User: The target is the hemerythrin HHE cation-binding protein from Acidobacteriota.

Target sequence: MPVQIGARSHAFTEPLGLLSDCHRRIEMFLGSLSAIAKLSGQPLNDEGRRALDNALRYFREAAPKHTADEEVSLFPRLRQLQSDESESVFSRMDELENDHQWAESLHTEVDRLGKNYLSAGILQEKDAAEFLKAVEALADMYQRHIALEDESLFPLAAKILSKEDKLTIAKEMAQRRA

Starting minibinder: MSEREEAYERFKREGLELIEELEEKGKSEETKRIARNFRSILETMDFEGEPNDFEDYLDVFRFQAKNYR

Predicted starting complex, target first:
């Protein structure tokens, strides 16, 4: 086996594990946004500037691909499967898709205010309050959203998806990042 | 060793140092959760097709470790 960078815990054919790995990154960058938002009435120092820029880039460029992995590749395949065991979890997929739509508007607001913060070096009091509110709403939504997926939906999906479905999902995920 | 492998080894080494500092200083469940999350990222991240590179992630680890103590 070639030299493994990072000793990957999930094979390329394990898309649910890859999705959960992405949740760890979402959680990290939300932590950066939360810390910065609490300081947004203050001037942005070099460390804060880099952390903010990194978090905004992640949500602009990576997070939409994660949403597409779920909505285009995963959820449609799960909806085609029937199971008494899964009925309550599948009914929650509508809520998860609504979360993604609501998150889109929050991400737009966080990106707008975050860019203003980077550009001006400080947010005016009203904008700082709006930035904090938007970041807190995103963090609250993602906490609930991720918990449902990591603890319920993804374990069920791993159990009921065929090997062929998993391979195809993983290929589609890779293609979005090519 | 390639430049990518050297950068990754630096990420692992410096990232682990920051994680261990958080684990030693961690008085709250929140700080412990953050340390576990960083450790998971350190162990699984391969950076292929990602908008943030090794140094970006180290910057984030440093920023958060400083702010959460």
């Amino acid at each position: 086996m070639p030299v493994q960078i990072g000793a990957r815990s999930h094979a390329f054919t394990e898309p649910l594990g890859l999705l959960s790995d992405c949740h760890r990154r979402i959680e990290m960058f939300l932590g950066s946004l939360s810390a910065i938002a609490k300081l947004s009435g203050q001037p942005l120092n070099d460390e804060g500037r880099r952390a903010l820029d990194n978090a905004l880039r992640y949500f602009r460029e990576a997070a939409p691909k994660h949403t597409a992995d779920e909505e285009v590749s995963l959820f449609p395949r799960l909806r085609q499967l029937q199971s008494d065991e899964s009925e309550s979890v599948f009914s929650r997929m509508d809520e998860l898709e609504n979360d993604h739509q609501w998150a889109e508007s929050l991400h737009t607001e966080v990106d707008r205010l975050g860019k203003n913060y980077l550009s001006a070096g400080i947010l005016q009091e009203k904008d700082a309050a709006e930035f904090l509110k938007a970041v807190e709403a995103l963090a609250d939504m993602y906490q609930r959203h991720i918990a449902l997926e990591d603890e319920s939906l993804f374990p069920l999906a791993a159990k009921i998806l065929s090997k062929e479905d998993k391979l195809t999902i993983a290929k589609e995920m890779a293609q979005r990042r090519a | 060793m390639s430049e990518r492998e050297e950068a990754y080894e630096r990420f692992k080494r410096e990232g682990l140092e920051l994680i261990e500092e958080l684990e030693e200083k961690g008085k709250s469940e929140e700080t412990k959760r953050i340390a576990r999350n960083f450790r998971s990222i350190l162990e699984t991240m391969d950076f292929e097709g990602e908008p943030n590179d090794f140094e970006d992630y180290l910057d984030v680890f440093r920023f958060q470790a400083k702010n959460y103590r």

Expert: All structures and binding effects here are predicted, not measured.

User: Binder D46 forms a salt bridge with target R8, while D56 touches target N54 and pairs with R57. Can I order D46E/D56H without losing binding?

Expert: No, predicted binding drops. E46 rests on target A7 instead, and H56 hydrogen-bonds to N54 and R57. Losing the R8 pairing or adding a bulkier ring could be responsible.

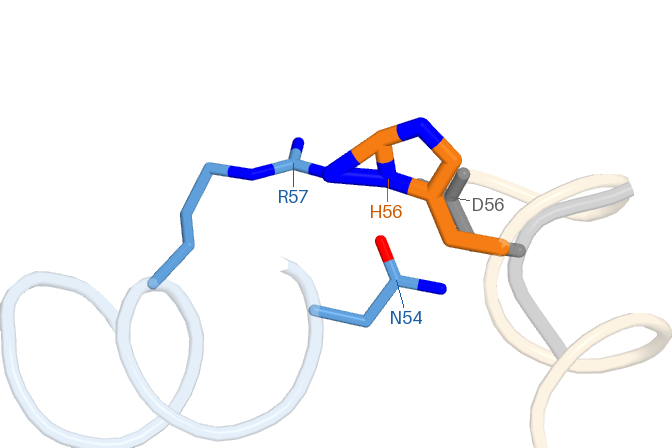
D56H beside target N54 and R57, with the old side chain gray, the new one orange and target residues blue. Only one of the repeated predictions is pictured each time, with dashes for its possible hydrogen bonds; the text follows the consensus of the predictions, so the two can differ.

User: Binder E50 pairs with target R25, and V60 packs against M28 and F29. Does E50V/V60F raise, lower or preserve binding?

Expert: It sharply lowers predicted binding. No reliable bound arrangement emerges, so crowding by phenylalanine and the missing charge are only possible explanations.

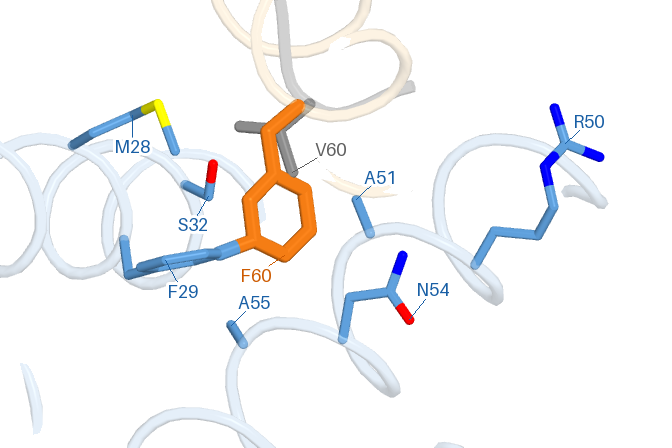
V60F with target M28, F29 and their neighbors.

User: Binder F63 nestles among target A35, I36, E47, G48 and A51. Is E50T/F63I, which also replaces R25's partner, stronger or weaker?

Expert: Much weaker, by prediction. T50 makes no lasting contact, and I63 reaches only target E47 and A51. Isoleucine probably underfills the ring's space, though the lost salt bridge may also matter.

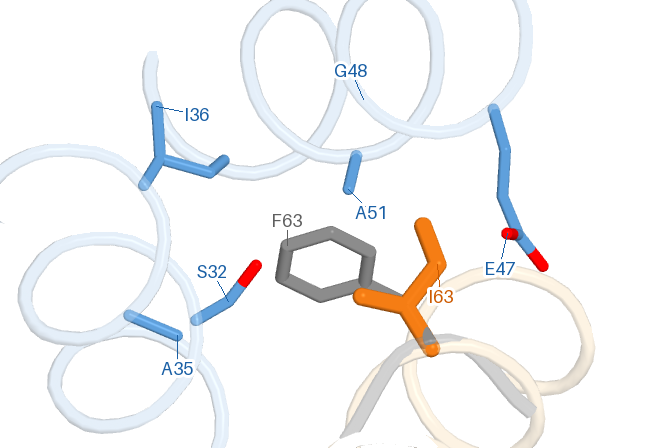
F63I among target S32, A35, I36, E47, G48 and A51.

User: Binder Y8 lies against target I5 and hydrogen-bonds to G6's backbone, while E43 grazes A7 and R8. Is Y8W/E43D safe to order?

Expert: No, binding is expected to fall. W8 finds no stable contact, and D43 only brushes target R8. These changes at the target's N-terminal loop do not clearly explain the drop.

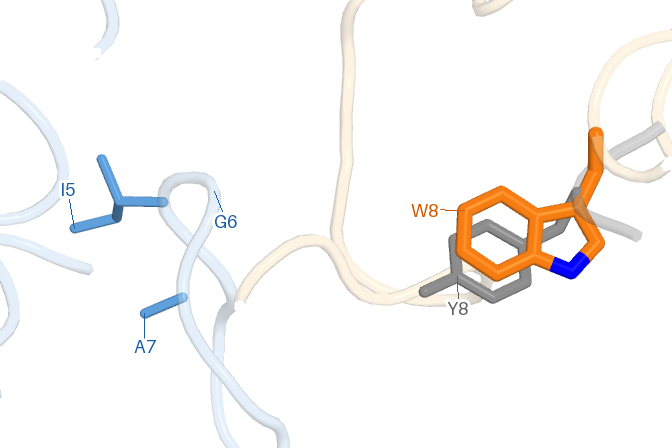
Y8W near target I5, G6 and A7.

User: Binder E5 skims target V3 and I5, N52 contacts F29 and N54's backbone, and D59 pairs with R50. What does E5A/N52F/D59T do?

Expert: It lowers predicted binding. A5 loses contact and F52 packs against target F29, R57 and Y58, but T59 hardly reaches R50. The lost salt bridge may outweigh the added packing.

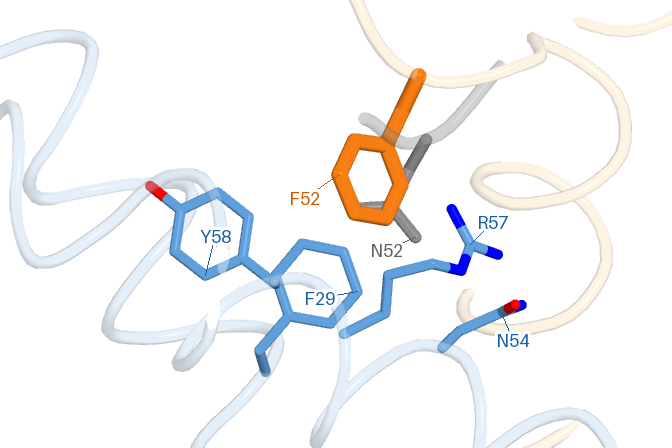
N52F with target F29, N54, R57 and Y58.

User: Binder D56 pairs with target R57, and binder K66 with target E47. Is D56K/K66Y stronger or weaker?

Expert: Far weaker in the prediction. K56 touches only target N54, and Y66 has no steady partner. Both salt bridges vanish, and lysine's positive charge near R57 probably adds repulsion.

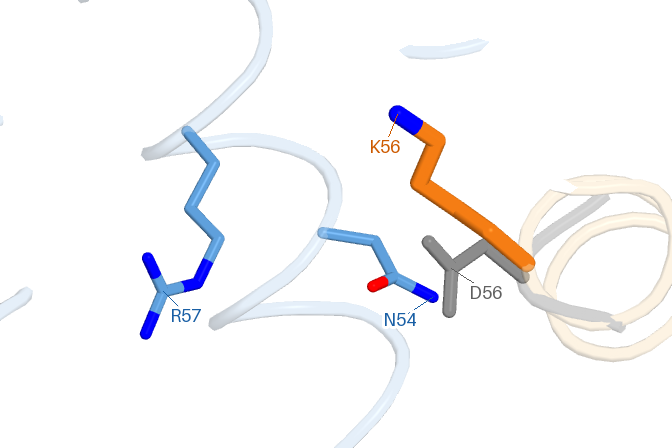
D56K beside target N54 and R57.

User: Binder I34, F47 and D53 have no steady target contacts. Can I order I34M/F47P/D53E without losing binding?

Expert: Yes, predicted binding improves, and this becomes the current lead. The new residues make no steady contacts either, but the binder shifts. Its T44 gains a hydrogen bond to target R25, while Y8, M45 and P51 lose contacts. Loop proline P47 might favor this placement, though no edit is isolated.

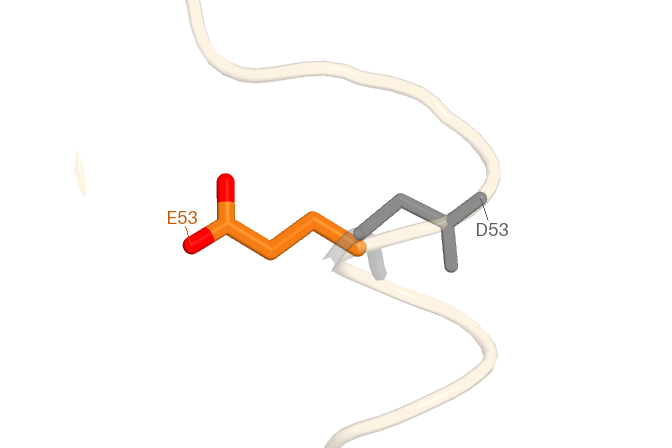
D53E, with no target residue close enough to draw.

User: Binder Y8 is now out of contact, and Q64 hydrogen-bonds to target S32 and M28's backbone. How does Y8K/Q64L affect binding?

Expert: It preserves predicted binding, so the lead stays. L64 packs against target M28 and G31, while binder K8, F11 and K12 meet target I5. Added packing may offset the lost hydrogen bonds.

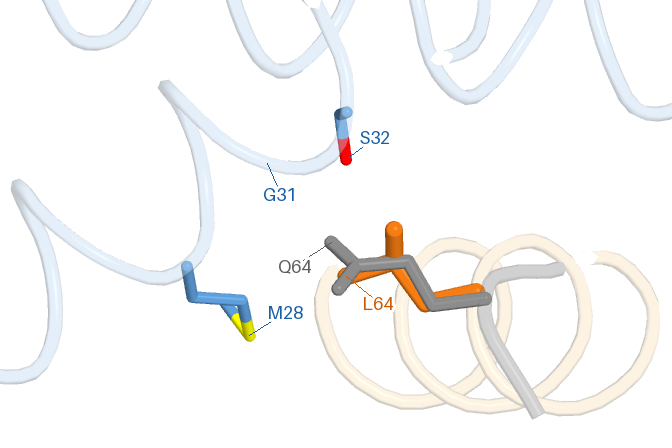
Y8K/Q64L's position 64 edit beside target M28, G31 and S32.

User: Binder S40 rests against target R24. Is S40N/Q64N, which also changes the partner of M28 and S32, stronger or weaker?

Expert: Stronger, by prediction, making it the current lead. N40 adds a hydrogen bond to target D21, and the shorter N64 keeps both of glutamine's. Binder M34, N67 and Y68 now reach target M28, A35 and G31, respectively, suggesting a closer fit.

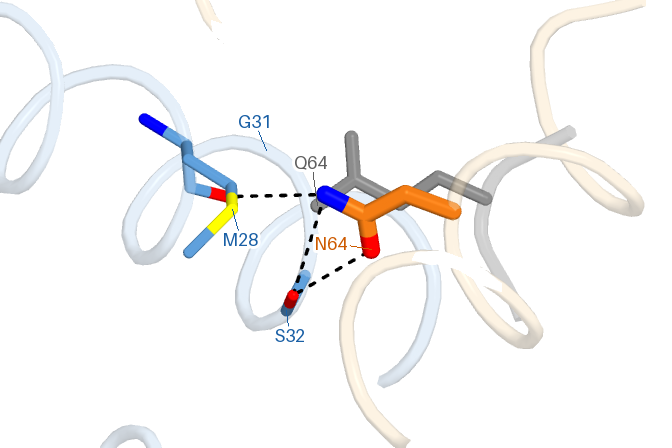
Q64N beside target M28, G31 and S32.

User: Binder G49 and N52 are out of contact here, while D56 still meets target N54 and R57. Is G49A/N52Q/D56N safe to order?

Expert: Yes, binding should hold steady, and the lead is unchanged. A49 and Q52 stay clear. N56 keeps its contacts with target N54 but loses the salt bridge, so that pairing appears dispensable.

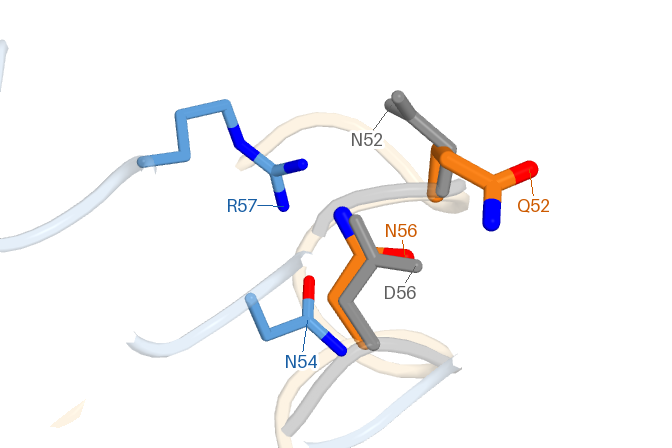
D56N and N52Q with target N54 and R57.

User: Binder N67 touches target A35. What does N67Q do alongside N52Q, at that noncontacting position?

Expert: The pair preserves predicted binding without displacing the lead. Q52 remains free and Q67 still touches target A35, so the longer amides seem to add nothing.

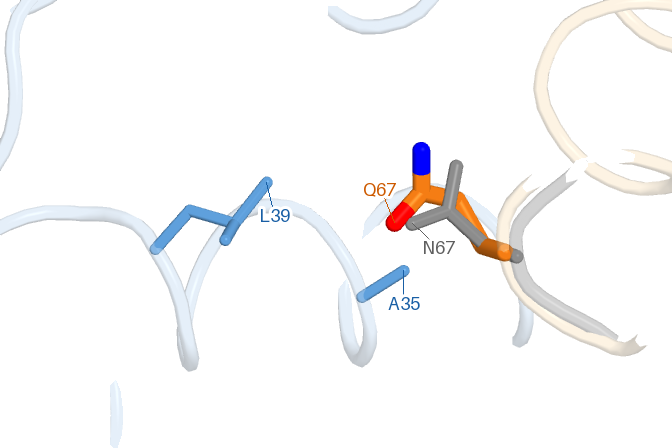
N67Q near target A35 and L39.

User: Binder M34 and I41 both pack against target M28, with I41 also touching R24 and R25. Is M34Q/I41L stronger or weaker?

Expert: Much weaker, according to the prediction. Q34 hydrogen-bonds to target E27's backbone instead, and L41 loses R24. Binder F61 leaves M28, and binder R36 pairs with E27 but approaches the like-charged R24. Disrupted hydrophobic packing around M28 is a plausible cause.

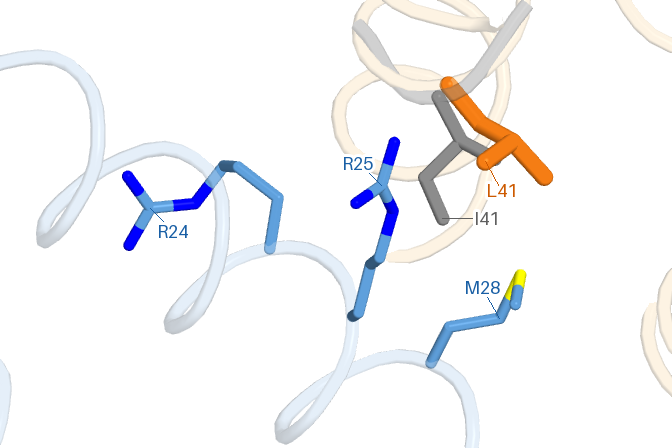
I41L with target R24, R25 and M28.

User: Binder N40 hydrogen-bonds to target D21, and Y68 to G31's backbone. Can I order N40S/Y68Q without losing binding?

Expert: Yes, predicted binding is about level, and the lead stands. Both bonds disappear, but the binder shifts and its N37 regains a hydrogen bond to target R24's backbone. Neither lost bond seems essential.

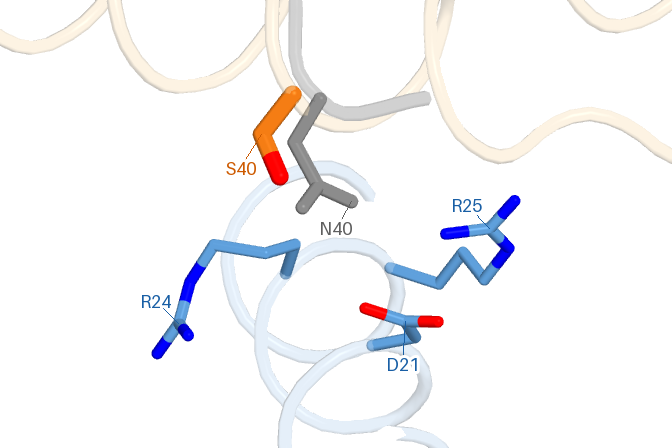
N40S beside target D21, R24 and R25.

User: Binder N37 touches target R24 and hydrogen-bonds to E27, while E53 has no steady contact. How does N37Y/E53Y affect binding?

Expert: It preserves predicted binding, so the lead remains. Y53 stays free, and Y37 packs against target R24, E27 and M28, perhaps making up for the lost hydrogen bond.

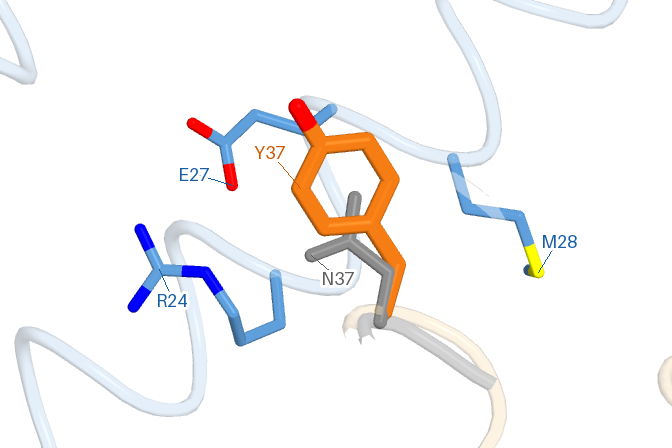
N37Y with target R24, E27 and M28.

User: Binder E48 grazes target P2. Is N37H/E48D, which again changes E27's partner, stronger or weaker?

Expert: Neither; it is predicted to match the lead, which stays. D48 loses that faint contact, while H37 keeps the hydrogen bond to target E27, apparently standing in for asparagine.

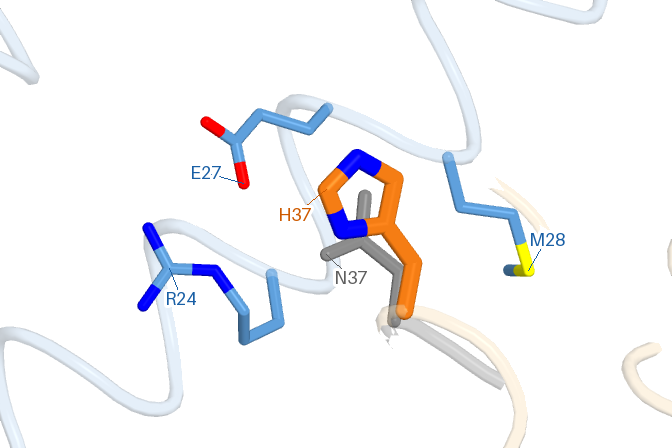
N37H with target R24, E27 and M28.

User: Binder M45 only brushes target R25, with N37 at R24 and E27, and E53 free. Is N37H/M45F/E53A safe to order?

Expert: No, predicted binding drops. H37 still meets target R24 and E27, F45 barely reaches R25, and A53 stays clear, so the contacts offer no explanation. Since N37H was tolerated before, suspicion falls on the other edits.

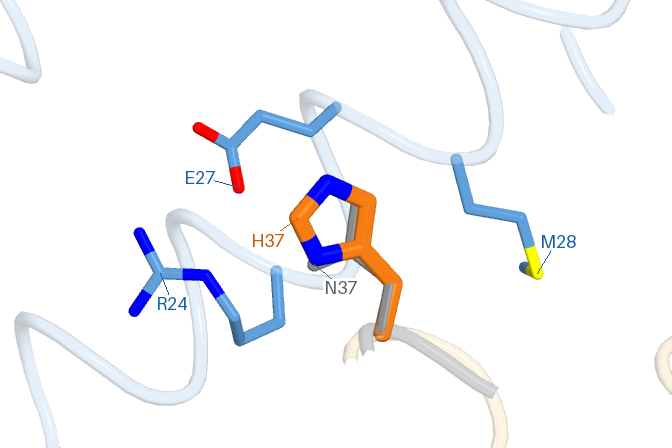
N37H beside target R24, E27 and M28.

User: Which design is best overall, and what does this target want?

Expert: The best carries I34M/S40N/F47P/D53E/Q64N, with a confidently modelled interface and better predicted binding than the start.

Final sequence: MSEREEAYERFKREGLELIEELEEKGKSEETKRMARNFRNILETMDPEGEPNEFEDYLDVFRFNAKNYR

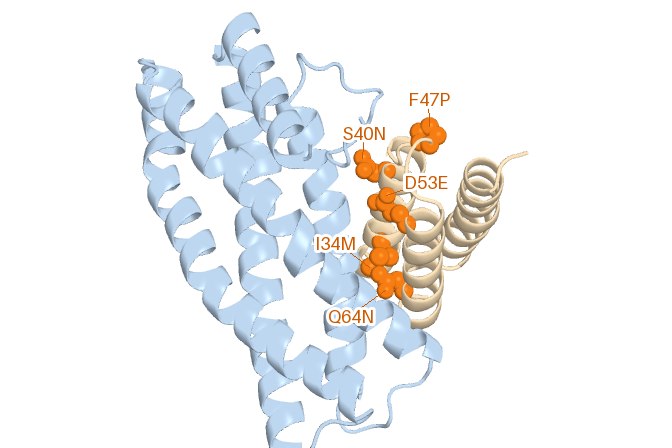
The final complex, with the target pale blue, the binder pale orange and side chains that differ from the start as orange spheres.

The predictions favor covering target M28 and F29 with hydrophobic side chains from the binder's second and third helices: M34, F38, I41, Y57, V60 and F61. Binder F63 supplies a broad ring beside target A35, I36 and A51.

Around that core, they favor complementary charges, with binder D59 facing target R50, binder K66 facing target E47, and aspartate at 46 near target R8. Binder position 56 suits aspartate or asparagine, and N64 hydrogen-bonds to target S32 and M28's backbone. Positions 37, 40, 67 and 68 appear more forgiving.

They argue against lysine near target R57, a large ring at binder position 60, shrinking F63, removing E50's charge, or disturbing M34 and I41 together. Each warning comes from combined edits, so individual blame remains uncertain.